Designing a minibinder against YceD

The target is YceD, the large ribosomal RNA subunit accumulation protein of Betaproteobacteria.

Target sequence: MKPTPKTAWSPDRLDVRAFAQAGASLQADDPMTRFERLRAEAHANDGAPELGSVSWQARGEMRPGASGGAPAVWLHLEASARVPLTCQRCLGAVETPLSVDRWFRFVADEATAAAEDDDCEEDLLALEPRPKLYDVLEDELLMELPLVPLHEVCPVPVVMHASDPLVDREEGESERKNPFAGLAKLKK

Starting binder, 63 residues: MFDNFNRQRFNKRRRRRRKILLIIFLIRSRRGDFKGDDGDSNKRFIRRIRRRLRFVERFKRRR

Structure prediction before any mutation:
């Protein structure tokens, strides 16, 4: 059995050009605690979320450059996670799958990426300053979060006052019903 | 046809509101990462968000 050096490829210090030149790949299951911004979005009521892992893979490759230009650095990122989010209807936890599957072409810097971003079909990242792979993974996972997490059918009904249709009739109020009667609608 | 017009305007406003909230949400989740030269990291994040929102508007959202 050959020992694999722990620092052959490190996600925190990944030299993406070298990774692509080697045609290398890397994969891991990391605990959600490694992704603090994503974890901060998780539902926290009733104790710490028992969060699973983020499963991810990265593959590097060099591709021919356009029109005989220098070979381009490419990275494929895949990731999946299940995150309990707060349902905006019932305020309870809803398990939400997140998935990332993207190829990125690397350009020299962020200014170049900004200049080219509207003119190309592929997604761009900058070689400098060198991105940390965990930051890129977390950014892409955050962008997959639903804006309004919702159960298909909530396990606990939305709490409303008065279950009868005619209850708002009389305590005599003209002010348009109860301002809180539409709490579930306001969550939208 | 005119009923459809009103529904289209309502759906467009909801979609724009969702996009604005997504941007605010993602920027807020990115907070506090400005150790040293992280200005380009923030620019990358915002650029990536804007690109995702452009594609959602033009095609269909990614699967």
């Amino acid at each position: 059995m050959k020992p694999t050096p722990k620092t052959a490829w490190s996600p925190d210090r990944l030299d993406v050009r070298a990774f692509a030149q080697a045609g290398a790949s890397l994969q891991a299951d990391d605990p959600m605690t490694r992704f603090e911004r994503l974890r901060a979005e998780a539902h926290a009521n009733d104790g710490a979320p028992e969060l699973g892992s983020v499963s991810w893979q990265a593959r590097g490759e060099m591709r021919p450059g356009a029109s005989g230009g220098a070979p381009a650095v490419w990275l494929h990122l895949e990731a999946s996670a299940r995150v309990p989010l707060t349902c905006q209807r019932c305020l309870g936890a809803v398990e939400t799958p997140l998935s990332v599957d993207r190829w990125f072409r690397f350009v020299a810097d962020e200014a170049t990426a900004a200049a080219e971003d509207d003119d190309c079909e592929e997604d761009l990242l900058a070689l400098e300053p060198r991105p940390k792979l965990y930051d890129v993974l977390e950014d892409e996972l955050l962008m997959e979060l639903p804006l309004v997490p919702l159960h298909e059918v909530c396990p606990v009904p939305v709490v409303m006052h008065a279950s009868d249709p005619l209850v708002d009739r009389e305590e005599g109020e003209s002010e348009r019903k109860n301002p809180f009667a539409g709490l579930a609608k306001l969550k939208k | 046809m005119f009923d459809n017009f009103n529904r289209q305007r309502f759906n467009k406003r909801r979609r724009r509101r969702r996009k604005i909230l997504l941007i605010i949400f993602l920027i807020r989740s990115r907070r506090g990462d400005f150790k040293g030269d992280d200005g380009d990291s923030n620019k990358r994040f915002i650029r990536r968000i804007r690109r995702r929102l452009r594609f959602v508007e033009r095609f269909k959202r990614r699967r």

The site combines an acidic stretch, from Glu110 to Asp123, with a helix bearing Asp139, Glu140, Leu142 and Met143, followed by a loop containing Leu145 and Leu147. All structures and binding effects here come from computation, not experiment. Mutations are always in the binder, and each variant is built on and compared with the baseline, the best design so far.

Variant 1. With R51L and R54K, the predicted grip on the target loosens sharply. In helix 2, the binder's Arg51 hydrogen-bonds to the target backbone at Asp117 and Cys120 through Glu122 and forms salt bridges with Asp117 and Asp123, while its Arg54 pairs with Asp118. Leucine cannot make such bonds, a plausible cause, though the mutations come together and the variant cannot be placed reliably.

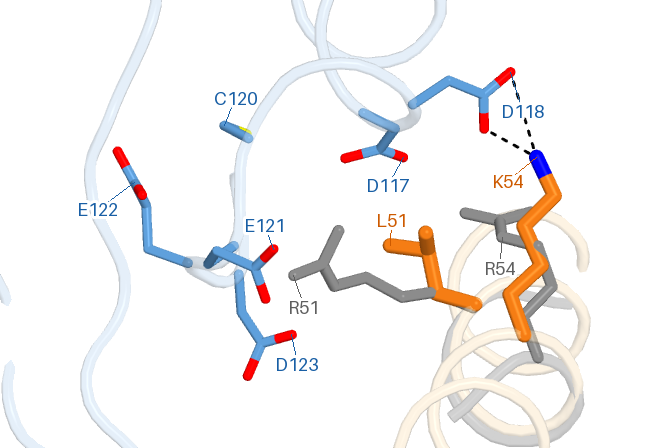
R51L and R54K near target Asp117, Asp118 and Cys120 through Asp123, with old side chains gray, new ones orange and target residues blue. In every panel, a dashed line is a polar contact in that particular model; only those that persist from model to model count as bonds in the text.

Variant 2. After R48Y, the binder is expected to show a large loss in affinity. Its Arg48 lies against the target's Met143 and pairs with Asp123 and Glu140. No dependable pose emerges, but losing those salt bridges probably outweighs any relief from repulsion by the target's nearby Arg102.

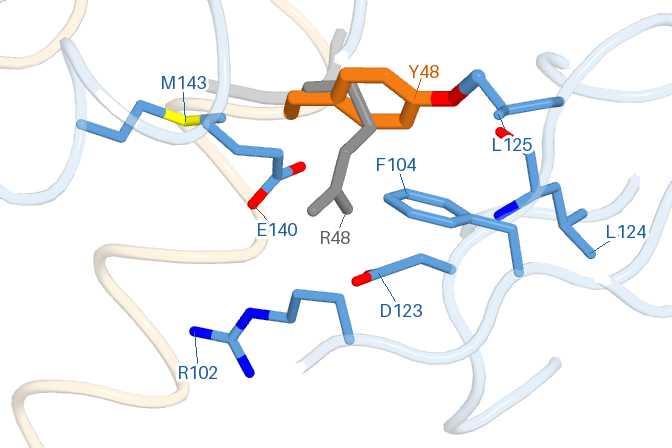
R48Y with target Arg102, Asp123, Glu140 and Met143.

Variant 3. The modelled interaction of the D40V, R47Q variant loses much of the baseline's strength. Binder Asp40 rests on target Glu110 and Pro129. Binder Arg47 bridges Glu110 and Asp117, lies across Ala113 and Ala114, and hydrogen-bonds to the Leu124 backbone. Shorter, neutral glutamine seems a poor substitute, but the pose is uncertain and the blame cannot be divided.

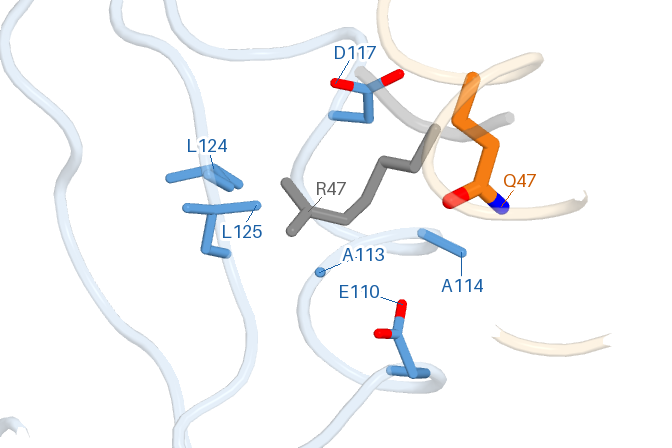
R47Q with target Glu110, Ala113, Ala114, Asp117 and Leu124.

Variant 4. What D40E and R54Y do to predicted binding is weaken it. Tyrosine cannot keep the salt bridge to target Asp118, and the longer glutamate may bring negative charge closer to target Glu110. Without a trustworthy pose, both explanations are conjecture.

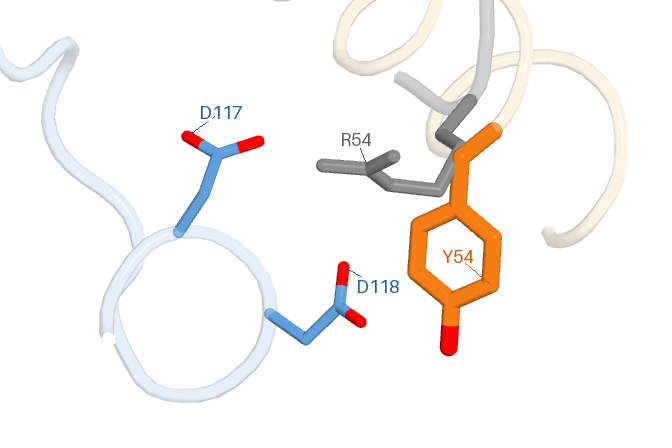
R54Y with target Asp117 and Asp118.

Variant 5. In this binder, K43R does not appreciably alter computed binding. The pose shifts, but either side chain only grazes target Glu110, so this helix 2 position seems peripheral. The baseline keeps lysine.

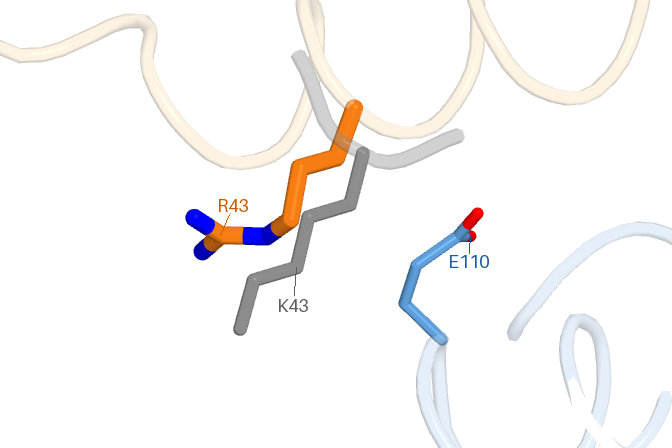
K43R with target Glu110.

Variant 6. With R47H and R48K, the modelled grip becomes far looser, and no convincing pose is found. Histidine is short and mostly uncharged, while lysine keeps the charge but lacks arginine's broad hydrogen-bonding tip. Either could disrupt the salt bridges to the target's acids.

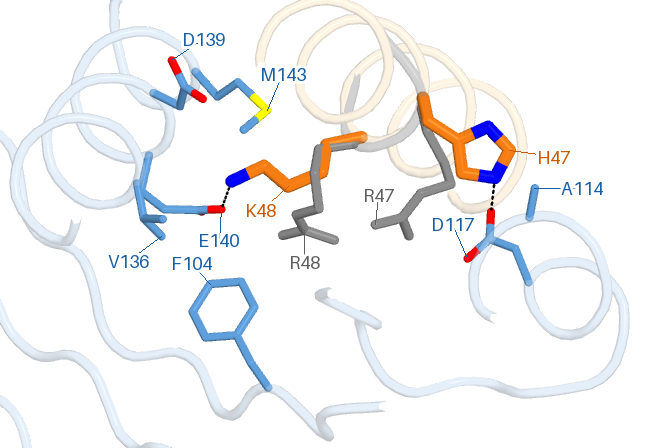
R47H and R48K with target Asp117, Asp139, Glu140 and Met143.

Variant 7. After F25N and L26P, predicted affinity is about level with the baseline. Neither helix 1 position has a steady target contact before or after, which may explain why even helix-disrupting proline is tolerated. The binder shifts and its Ile27 meets target Leu142, but the pair is not kept.

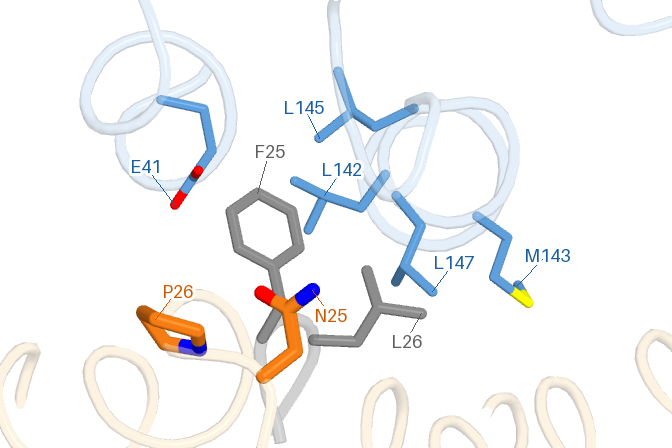
F25N and L26P with target Leu142, Met143, Leu145 and Leu147.

Variant 8. The computed interaction of the R14E, L21H variant gains strength. Position 14, in helix 1, makes no steady contact either way. Binder Leu21 only packs against target Leu147; His21 keeps that contact, adds Leu145 and hydrogen-bonds to its backbone. As the pose shifts, binder Phe25 and Phe34 reach target Leu142. Histidine's ability to both pack and bond probably helps, though it is not tested alone. This becomes the baseline.

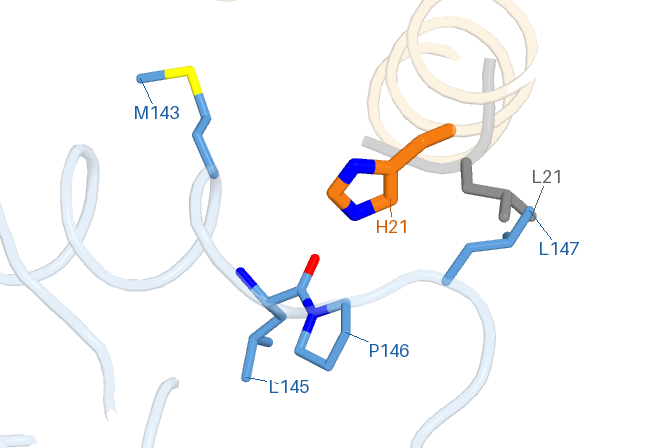
L21H with target Met143, Leu145, Pro146 and Leu147, the old binder overlaid on the new pose.

Variant 9. R51K is predicted to strengthen binding. Lysine keeps the hydrogen bonds to the target backbone at Asp117, Cys120 and Glu122, gives up Glu121, and forms its salt bridge with Asp117 instead of Asp123. Its compact charged tip may fit this pocket of carbonyls better. The pose also adjusts, bringing binder Arg48 to target Asp139 and away from Arg102. Lys51 is carried forward.

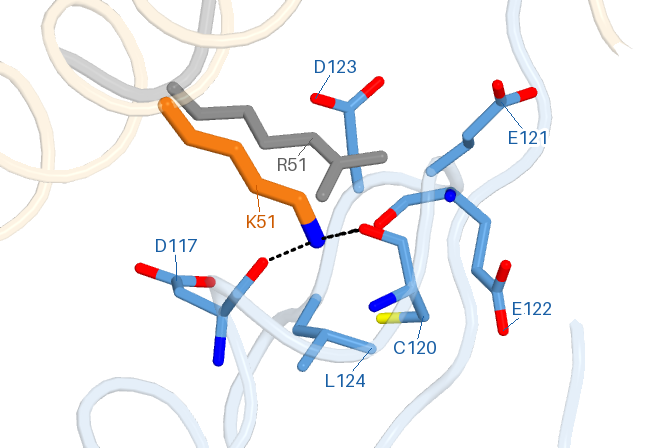
R51K with target Asp117 and Cys120 through Leu124.

Variant 10. In this binder, R28Y with F55M reduces modelled binding. Binder Arg28, in helix 1, pairs with target Glu41, whereas tyrosine finds no steady partner. Binder Phe55, in helix 2, lies against target Cys120 and Glu121, whereas methionine only brushes Glu121. Either loss could matter.

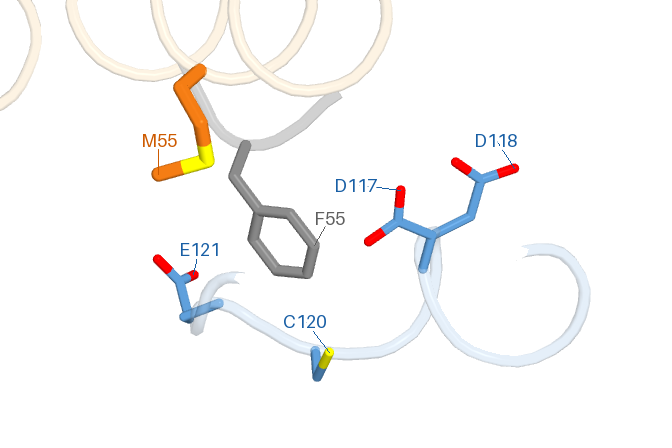
F55M with target Asp117, Asp118, Cys120 and Glu121.

Variant 11. With R54K and F55K, the predicted grip tightens. Binder Lys54 preserves the salt bridge to target Asp118. Lys55 trades phenylalanine's packing for a hydrogen bond to the target's Glu121 backbone and a salt bridge with Asp123, suiting this acidic loop. In the shifted pose, binder Arg17 reaches target Leu147 and Val148, and binder Arg18 bonds to the Met143 backbone. Both mutations join the baseline.

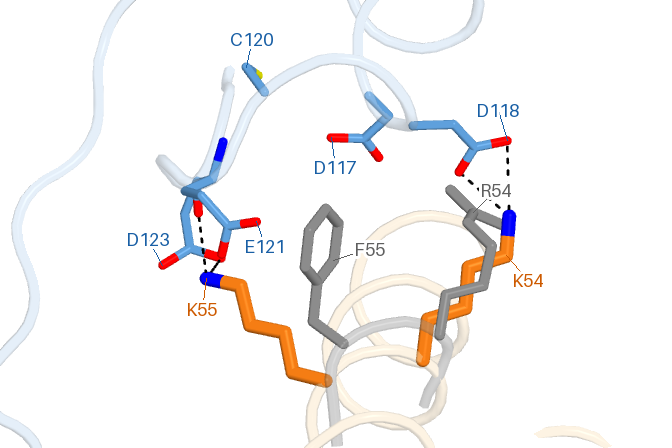
R54K and F55K with target Asp117, Asp118, Glu121 and Asp123.

Variant 12. After I24W and F34E, the binder is expected to lose much of its affinity. In helix 1, Ile24 skims target Leu147, and the bulkier tryptophan merely skims Glu41. In the binder's loop, Phe34 packs against target Arg37, but glutamate makes no steady contact despite its opposite charge. Binder Arg18 also loses bonds to the target backbone, so the damage may be partly indirect.

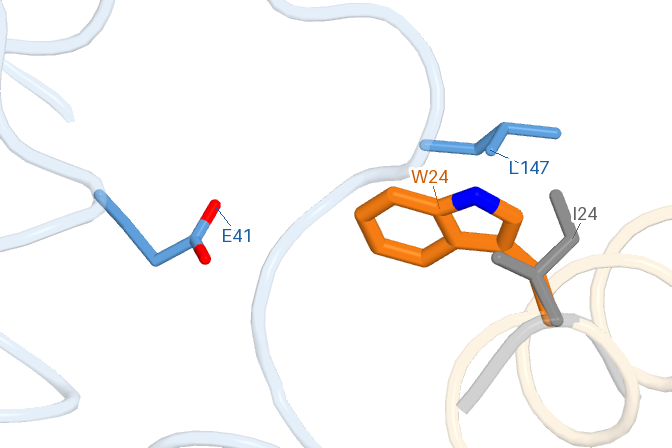
I24W with target Glu41 and Leu147.

Variant 13. The modelled interaction of the R13I, R44A variant is far weaker than the baseline's. Position 13, in helix 1, has no steady contact either way. In helix 2, Arg44 lies against target Leu125 and Val136 and pairs with Asp139; alanine loses all of this and scarcely reaches Glu110. That is the likelier cause, though not isolated.

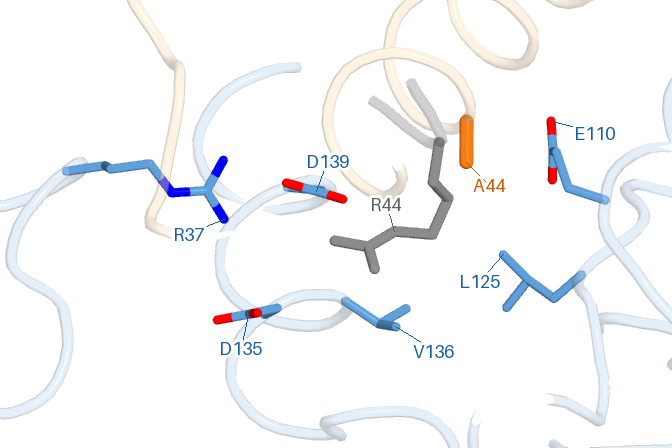
R44A with target Glu110, Leu125, Val136 and Asp139.

Variant 14. What R13I and F45Y do to computed binding is weaken it greatly. Binder Phe45 nestles against target Asp139, Leu142 and Met143, but tyrosine keeps only Asp139, perhaps because its hydroxyl suits the greasy patch poorly. Ile13 still has no steady contact, yet it appears in both this variant and the previous one, so it may contribute.

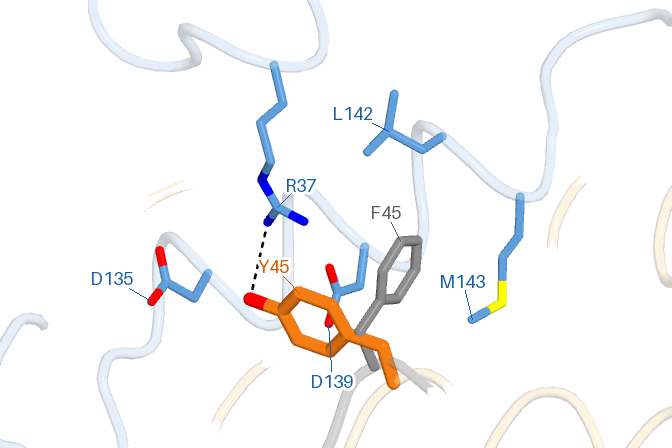
F45Y with target Asp139, Leu142 and Met143.

Variant 15. In this binder, K54R is predicted to reduce binding sharply. Arginine keeps the salt bridge to target Asp118 and adds another to Asp117, so local contacts do not explain the drop. Farther away, binder Arg17 loses target Leu147 and Val148, and binder Arg18 loses the Glu144 backbone. This reversal suggests that Lys54 matters alongside Lys55.

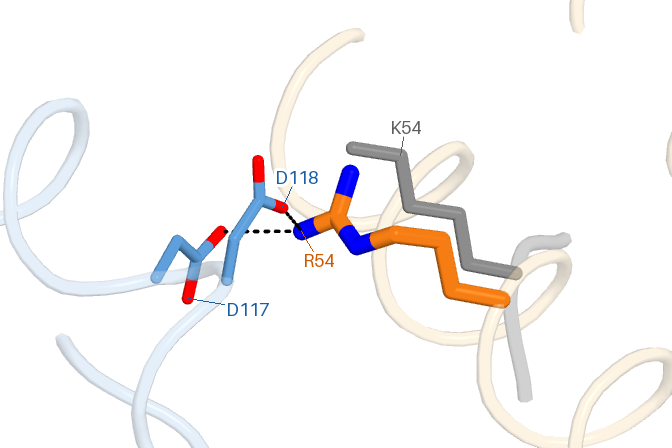
K54R with target Asp117 and Asp118.

The best design is variant 11, carrying R14E, L21H, R51K, R54K and F55K. It has a confidently modelled interface and is predicted to bind far better than the start.

Final sequence: MFDNFNRQRFNKRERRRRKIHLIIFLIRSRRGDFKGDDGDSNKRFIRRIRKRLKKVERFKRRR

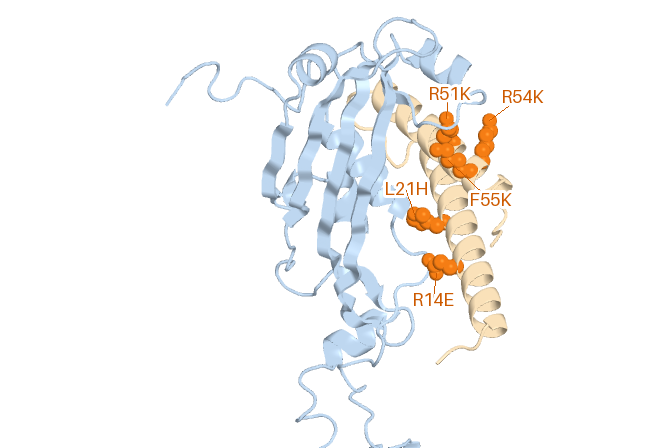
The final complex, with the target pale blue, the binder pale orange and side chains that differ from the start as orange spheres.

The predictions favor a binder whose helix 2 meets the target's acids with positive charge: arginine at 44, 47 and 48, and lysine at 51, 54 and 55. Binder Arg52, never varied, pairs with target Glu140 and Glu144. Binder Phe45 and Ile49 supply nonpolar cover for target Met143. Along helix 1, the favored design uses His21, Arg17 and Arg18 to pack against the target's Leu142 to Val148 stretch or bond to its backbone, while binder Arg28 and Phe34 engage target Glu41 and Arg37.

The predictions argue against removing helix 2's salt bridges or adding a hydroxyl at position 45, although much of that evidence comes from paired mutations. They also warn against treating lysine and arginine as interchangeable: the swap makes little computed difference at the edge of the site, but matters at binder positions 51 and 54.